A tryptophan lies at one end of the binding site on this target, a DUF7674 domain-containing protein from Sediminibacterium ginsengisoli. The site also takes in tyrosines, leucines and glutamates, spread over several helices and a loop. The binder is a helical minibinder of 74 residues.

Target sequence: MRFNHLSIDEVFKLLTQFNSDLNKFFAQYLQQEYSDLEKERLYYLDIAEIGRFIISNIETKTHIFTNFFVQVELILSNCDTDIENLVVVGLFESLQNSSSGKVDYHTYFDKWLLPVSKDKWNRLIDQWEGQKLTRD

Starting binder: MTRYERKVEELKELLALQLSGAINIRMSTLRAWTAENFERVMKTDNPKLKKEITELMADVNAAYDADQAARARR

Every structure and binding outcome described here is computed, with nothing measured. All substitutions are in the binder, and each candidate is built on and compared with the current lead, which at first is the starting design.

What does Arg26His do in the binder's loop, where the arginine lies against the target's Glu93, Gln96 and Trp128 and hydrogen-bonds to Gln96? The modelled interface deteriorates sharply, and the substitution is dropped. The candidate cannot be placed reliably on the target. Histidine is shorter and usually uncharged, so it may not replace the arginine's contacts in this version of the binder.

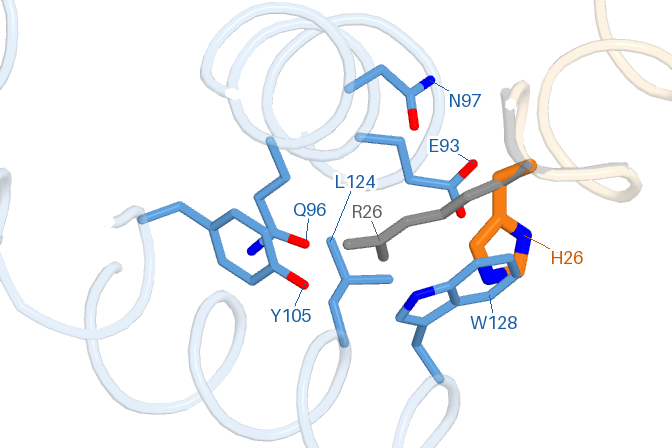
Arg26His laid onto the lead's pose near Glu93, Gln96 and Trp128, with the old side chain gray, the new one orange and target residues blue. The close-ups each come from a single predicted structure, whose polar contacts are dashed; a bond that most other predictions lack is treated as absent in the text.

How does Arg26Leu fare in place of that same arginine? The modelled interaction gets much weaker, and no dependable binding position emerges. Leucine's side chain cannot hydrogen-bond to the target's Gln96, which may be part of the cost. Arginine stays.

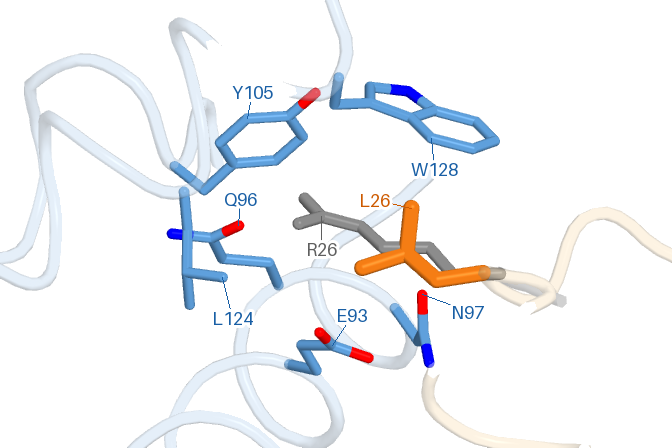
Arg26Leu laid onto the lead's pose near the target's Glu93, Gln96 and Trp128.

What about Tyr4His in the first helix, where the tyrosine touches the target's Lys39 and Leu42 and hydrogen-bonds to the backbone of Glu40? The modelled interface deteriorates, so tyrosine is retained. Histidine makes no lasting contact, probably because it is too short to reach the target's loop. The binder's Arg3 also loses its salt bridge to Asp46, and its Lys7 leaves Leu42. New contacts from the binder's Asn24 and Ile25 evidently do not compensate.

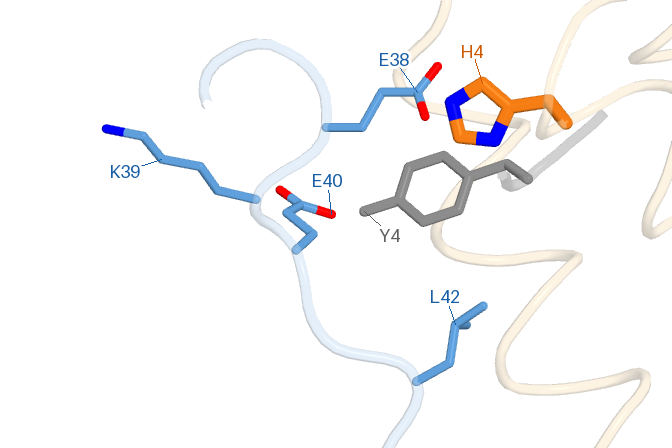
Tyr4His beside the target's Lys39, Glu40 and Leu42.

What follows from Trp33Gln in the second helix, where the tryptophan rests on the target's Tyr44, Leu45 and Ala48 and hydrogen-bonds to the Tyr44 backbone? The modelled interface improves, and this candidate becomes the current lead. Glutamine still touches Tyr44 and Leu45 but gives up the rest. The binder's Ile25 now meets the target's Asn97 and its Arg40 meets Leu42, while its Arg3 loses several contacts. A slimmer side chain may let the binder settle differently, though the contacts alone do not explain the gain.

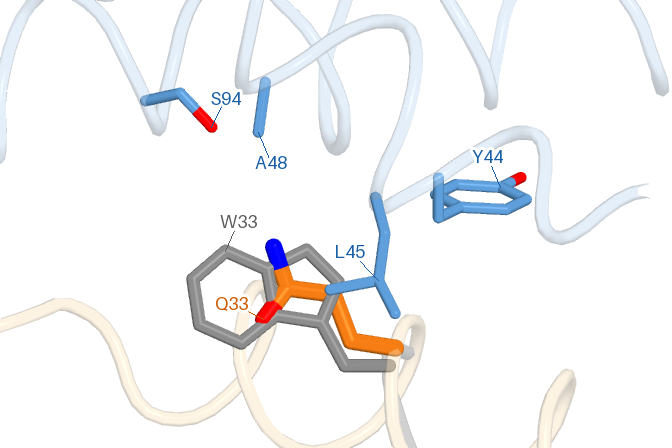
Trp33Gln beside the target's Tyr44, Leu45 and Ala48.

What is the effect of Lys7Tyr, given that this first-helix lysine forms a salt bridge with the target's Glu33 and lies along Leu42 and Leu45? The modelled interaction becomes far weaker, leaving the binder's position uncertain. Tyrosine cannot supply the positive charge, and its rigid ring may fit poorly where a flexible chain lay. Lysine is kept.

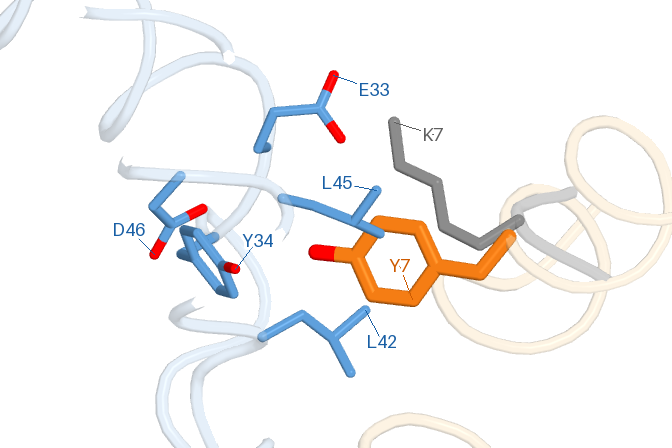
Lys7Tyr laid onto the lead's pose near the target's Glu33, Leu42 and Leu45.

What happens with Ala32Gln + Gln68Arg, when the alanine sits against the target's Tyr44 and the third-helix glutamine has no regular target contact? The modelled interface deteriorates severely, and neither substitution is kept. No trustworthy complex is predicted. Crowding beside Tyr44 is a plausible cause, but the two changes are not tested separately.

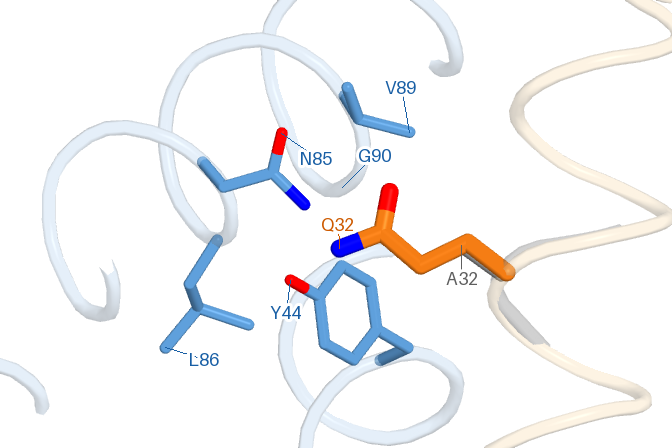
Ala32Gln laid onto the lead's pose near the target's Tyr44, Leu86 and Val89.

Where does Glu36Leu lead, at a second-helix glutamate that touches the target's Leu42, Tyr43 and Tyr44 and hydrogen-bonds to the backbone of both tyrosines? It leads to a much weaker modelled interaction, with no settled placement, and is discarded. A carboxylate is well suited to accepting hydrogen bonds from backbone NH groups. Leucine would probably cover those groups without satisfying them.

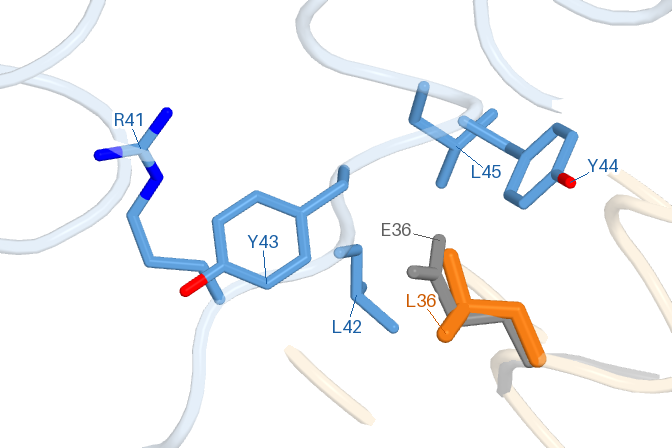
Glu36Leu laid onto the lead's pose near the target's Leu42, Tyr43 and Tyr44.

And Ser28Tyr, which replaces a second-helix serine hydrogen-bonded to the target's Glu93? The modelled interface deteriorates greatly, and the binder has no reliable position. Tyrosine also has a hydroxyl, but carries it much farther out on a bulky ring, so it likely cannot make the same close bond. Serine remains.

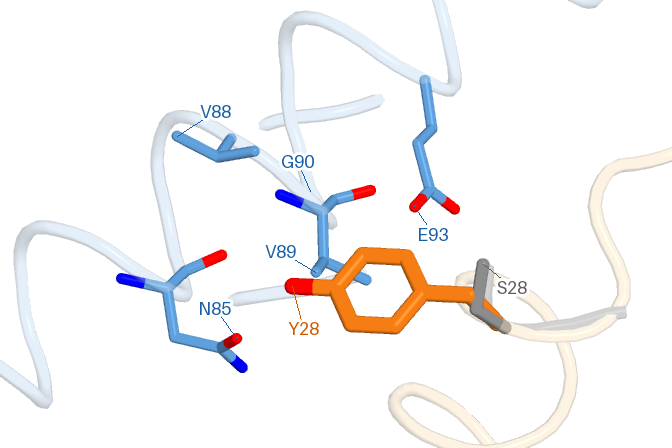
Ser28Tyr laid onto the lead's pose near the target's Val89 and Glu93.

How does Glu36Lys compare with the glutamate that bonds to the backbone of the target's Tyr43 and Tyr44? The modelled interaction is far weaker, and the lead is unchanged. Here too the complex is uncertain. Lysine is long and polar, but its tip donates hydrogen bonds, whereas this stretch of backbone seems to need an acceptor.

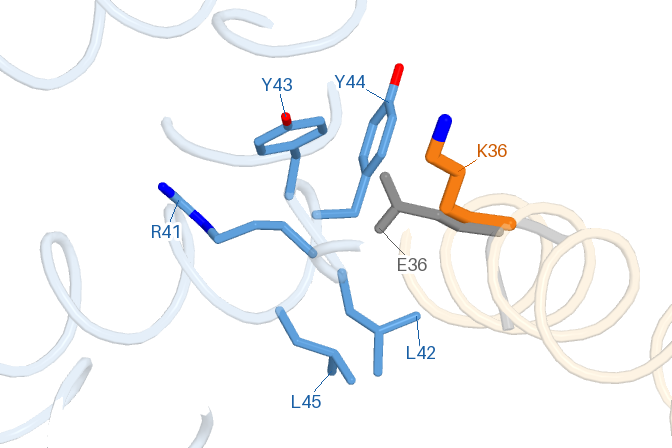
Glu36Lys laid onto the lead's pose near the target's Leu42, Tyr43 and Tyr44.

What comes of Glu36Asn + Arg40Tyr? Besides the backbone-bonding glutamate, this replaces an arginine that touches the target's Glu40 and Leu42, forms a salt bridge with Glu40 and hydrogen-bonds to the Arg41 backbone. The modelled interface deteriorates sharply, no credible arrangement is found, and both substitutions are dropped. Asparagine can accept hydrogen bonds but is shorter and neutral, and tyrosine cannot form the salt bridge. Either loss could be responsible.

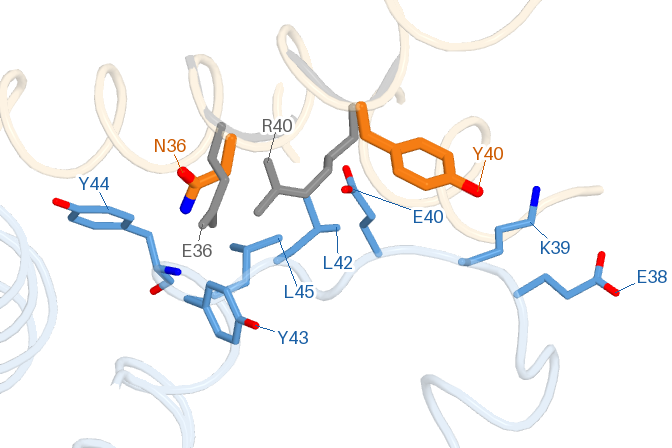
Glu36Asn + Arg40Tyr laid onto the lead's pose near the target's Glu40, Leu42, Tyr43 and Tyr44.

What if the pair is Arg26Leu + Glu36Asn? In the current lead, the arginine touches the target's Glu93, Gln96 and Trp128 and bonds to Gln96, its backbone bonds to Asn97, and the glutamate holds the Tyr43 and Tyr44 backbone. The modelled interaction gets much weaker, so neither change is adopted. The binder cannot be positioned with any certainty. Polar contacts in separate patches are at stake, and the blame cannot be divided.

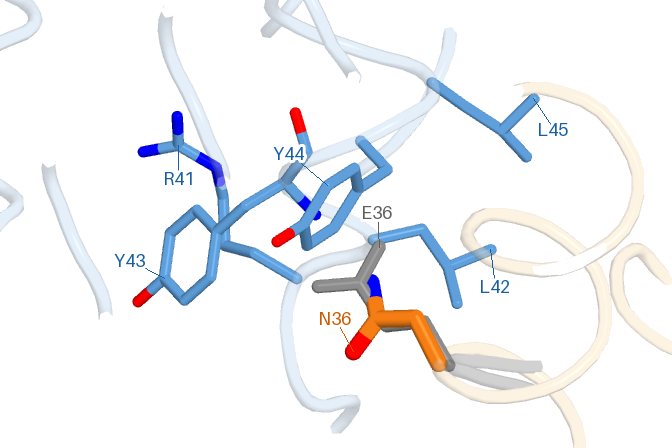
Glu36Asn laid onto the lead's pose near the target's Leu42, Tyr43 and Tyr44.

What does Arg26His do now that the binder carries Gln33, with the arginine still among the target's Glu93, Gln96 and Trp128? The modelled interface improves, making this the current lead. Histidine touches Glu93, Asn97 and Trp128, and preserves both the hydrogen bond to Gln96 and the backbone bond to Asn97. The binder's Arg40 loses touch with Leu42. Only Trp33Gln separates this candidate from the earlier histidine one, so that change may seat the loop where a compact polar ring suffices.

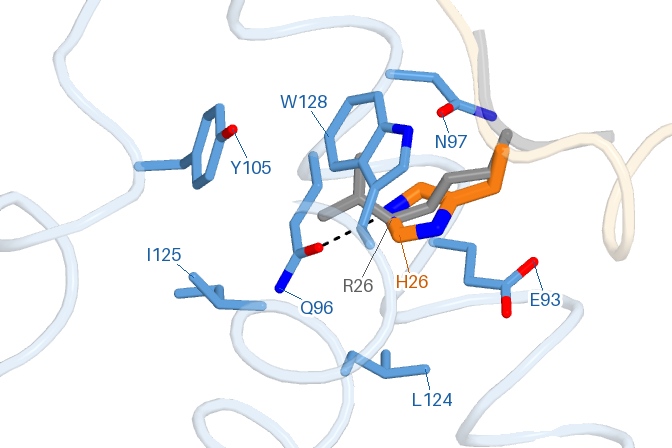
Arg26His beside the target's Glu93, Gln96, Asn97 and Trp128.

What results from Arg40Val, at the binder arginine that pairs with the target's Glu40 and bonds to the Arg41 backbone? A far weaker modelled interaction results, without a dependable binding position, and arginine is retained. Valine can make neither polar contact. Like the earlier tyrosine, it lacks the long, positively charged side chain that this acidic spot appears to favor.

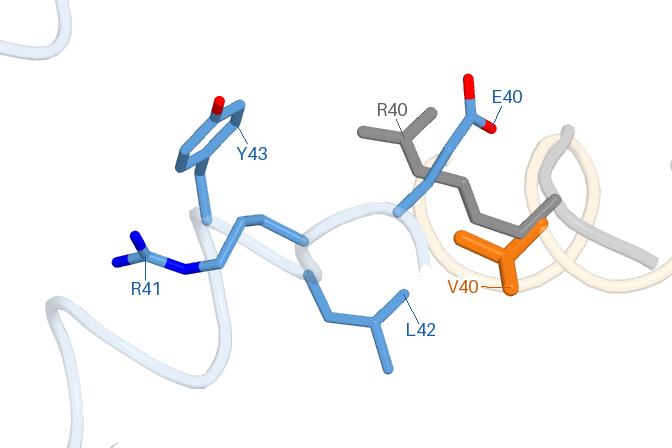
Arg40Val laid onto the lead's pose near the target's Glu40 and Arg41.

How does the binder respond to Asn37Leu, where the second-helix asparagine touches only the target's Leu42? The modelled interaction gets stronger, and the substitution is carried forward. Leucine touches the same residue, and the binder's Arg3 gains a salt bridge to the target's Glu38. A hydrocarbon side chain probably suits Leu42 better than an amide, and leucine also favors helices more than asparagine does.

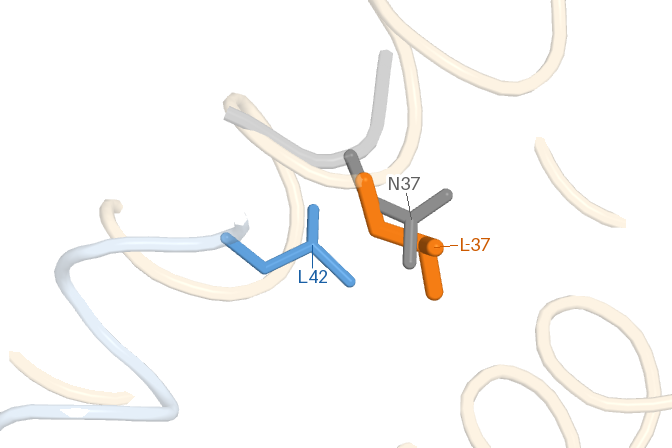
Asn37Leu beside the target's Leu42.

What about Thr29Arg, at a threonine that hydrogen-bonds to the target's Glu93 and Asn97, with a further bond from its own backbone to Glu93? The modelled interface deteriorates, and threonine stays. Arginine keeps the backbone bond and a bond to Asn97, but its side chain now merely touches Glu93 and comes close to the target's Arg52. The lost hydrogen bond and repulsion between like charges are the likely costs.

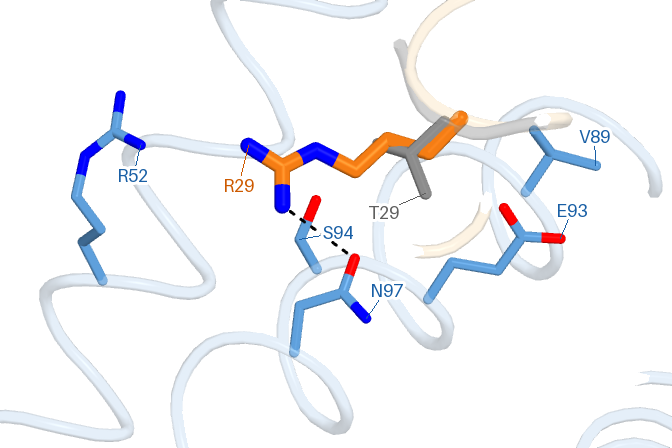
Thr29Arg beside the target's Arg52, Glu93 and Asn97.

What does Arg3Phe + Ile53Ala bring, when the arginine touches the target's Tyr34 and forms a salt bridge with Glu38, and the third-helix isoleucine makes no steady contact? The modelled interface improves, and both substitutions join the current lead. Phenylalanine lies against the target's Glu33, Tyr34, Lys39 and Leu42, and the binder's Lys7 regains contact with Leu42. Ala53 stays clear of the interface. The ring's nonpolar contacts may outweigh the lost salt bridge, but neither substitution is tested alone, so the credit is shared.

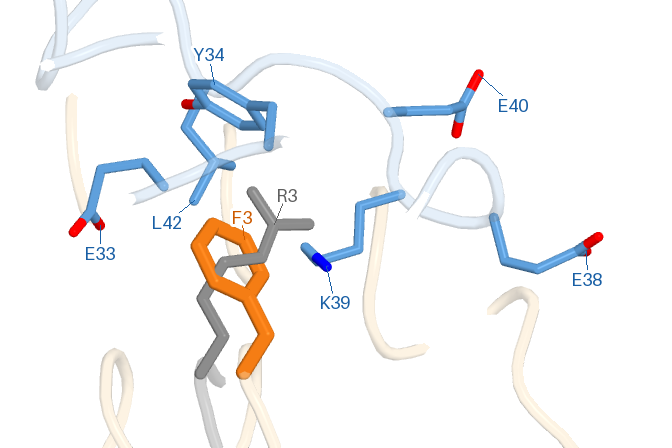
Arg3Phe beside the target's Glu33, Tyr34, Lys39 and Leu42.

Which design is best overall? It carries Arg3Phe + Arg26His + Trp33Gln + Asn37Leu + Ile53Ala. Its modelled interaction is far stronger than the starting design's, and its interface is predicted with confidence.

Final binder: MTFYERKVEELKELLALQLSGAINIHMSTLRAQTAELFERVMKTDNPKLKKEATELMADVNAAYDADQAARARR

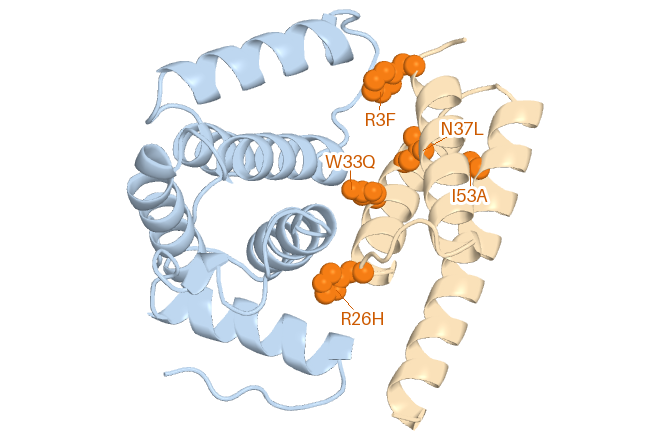
The final complex, with the target pale blue, the binder pale orange and the side chains that differ from the start as orange spheres.

What, then, does this target want from a binder? Around its Leu42, the predictions favor nonpolar company from the binder's Leu37 and, less certainly, Phe3. They also favor precise polar contacts nearby: Glu36 for the target's Tyr43 and Tyr44 backbone, Tyr4 for its Glu40 backbone, Arg40 for the Glu40 side chain and Lys7 for Glu33. Beside the target's Tyr44, glutamine is preferred to tryptophan at binder position 33, and position 32 is probably best kept small.

At the target's Glu93 and Asn97, the predictions favor the small hydroxyl side chains of the binder's Ser28 and Thr29. Near its Gln96 and Trp128, binder position 26 suits a side chain that can hydrogen-bond, with histidine preferred only alongside Gln33. The predictions argue against replacing Glu36, removing the positive charge at 7 or 40, shortening Tyr4, putting leucine at 26 or bulk at 28, and bringing a positive charge close to the target's Arg52.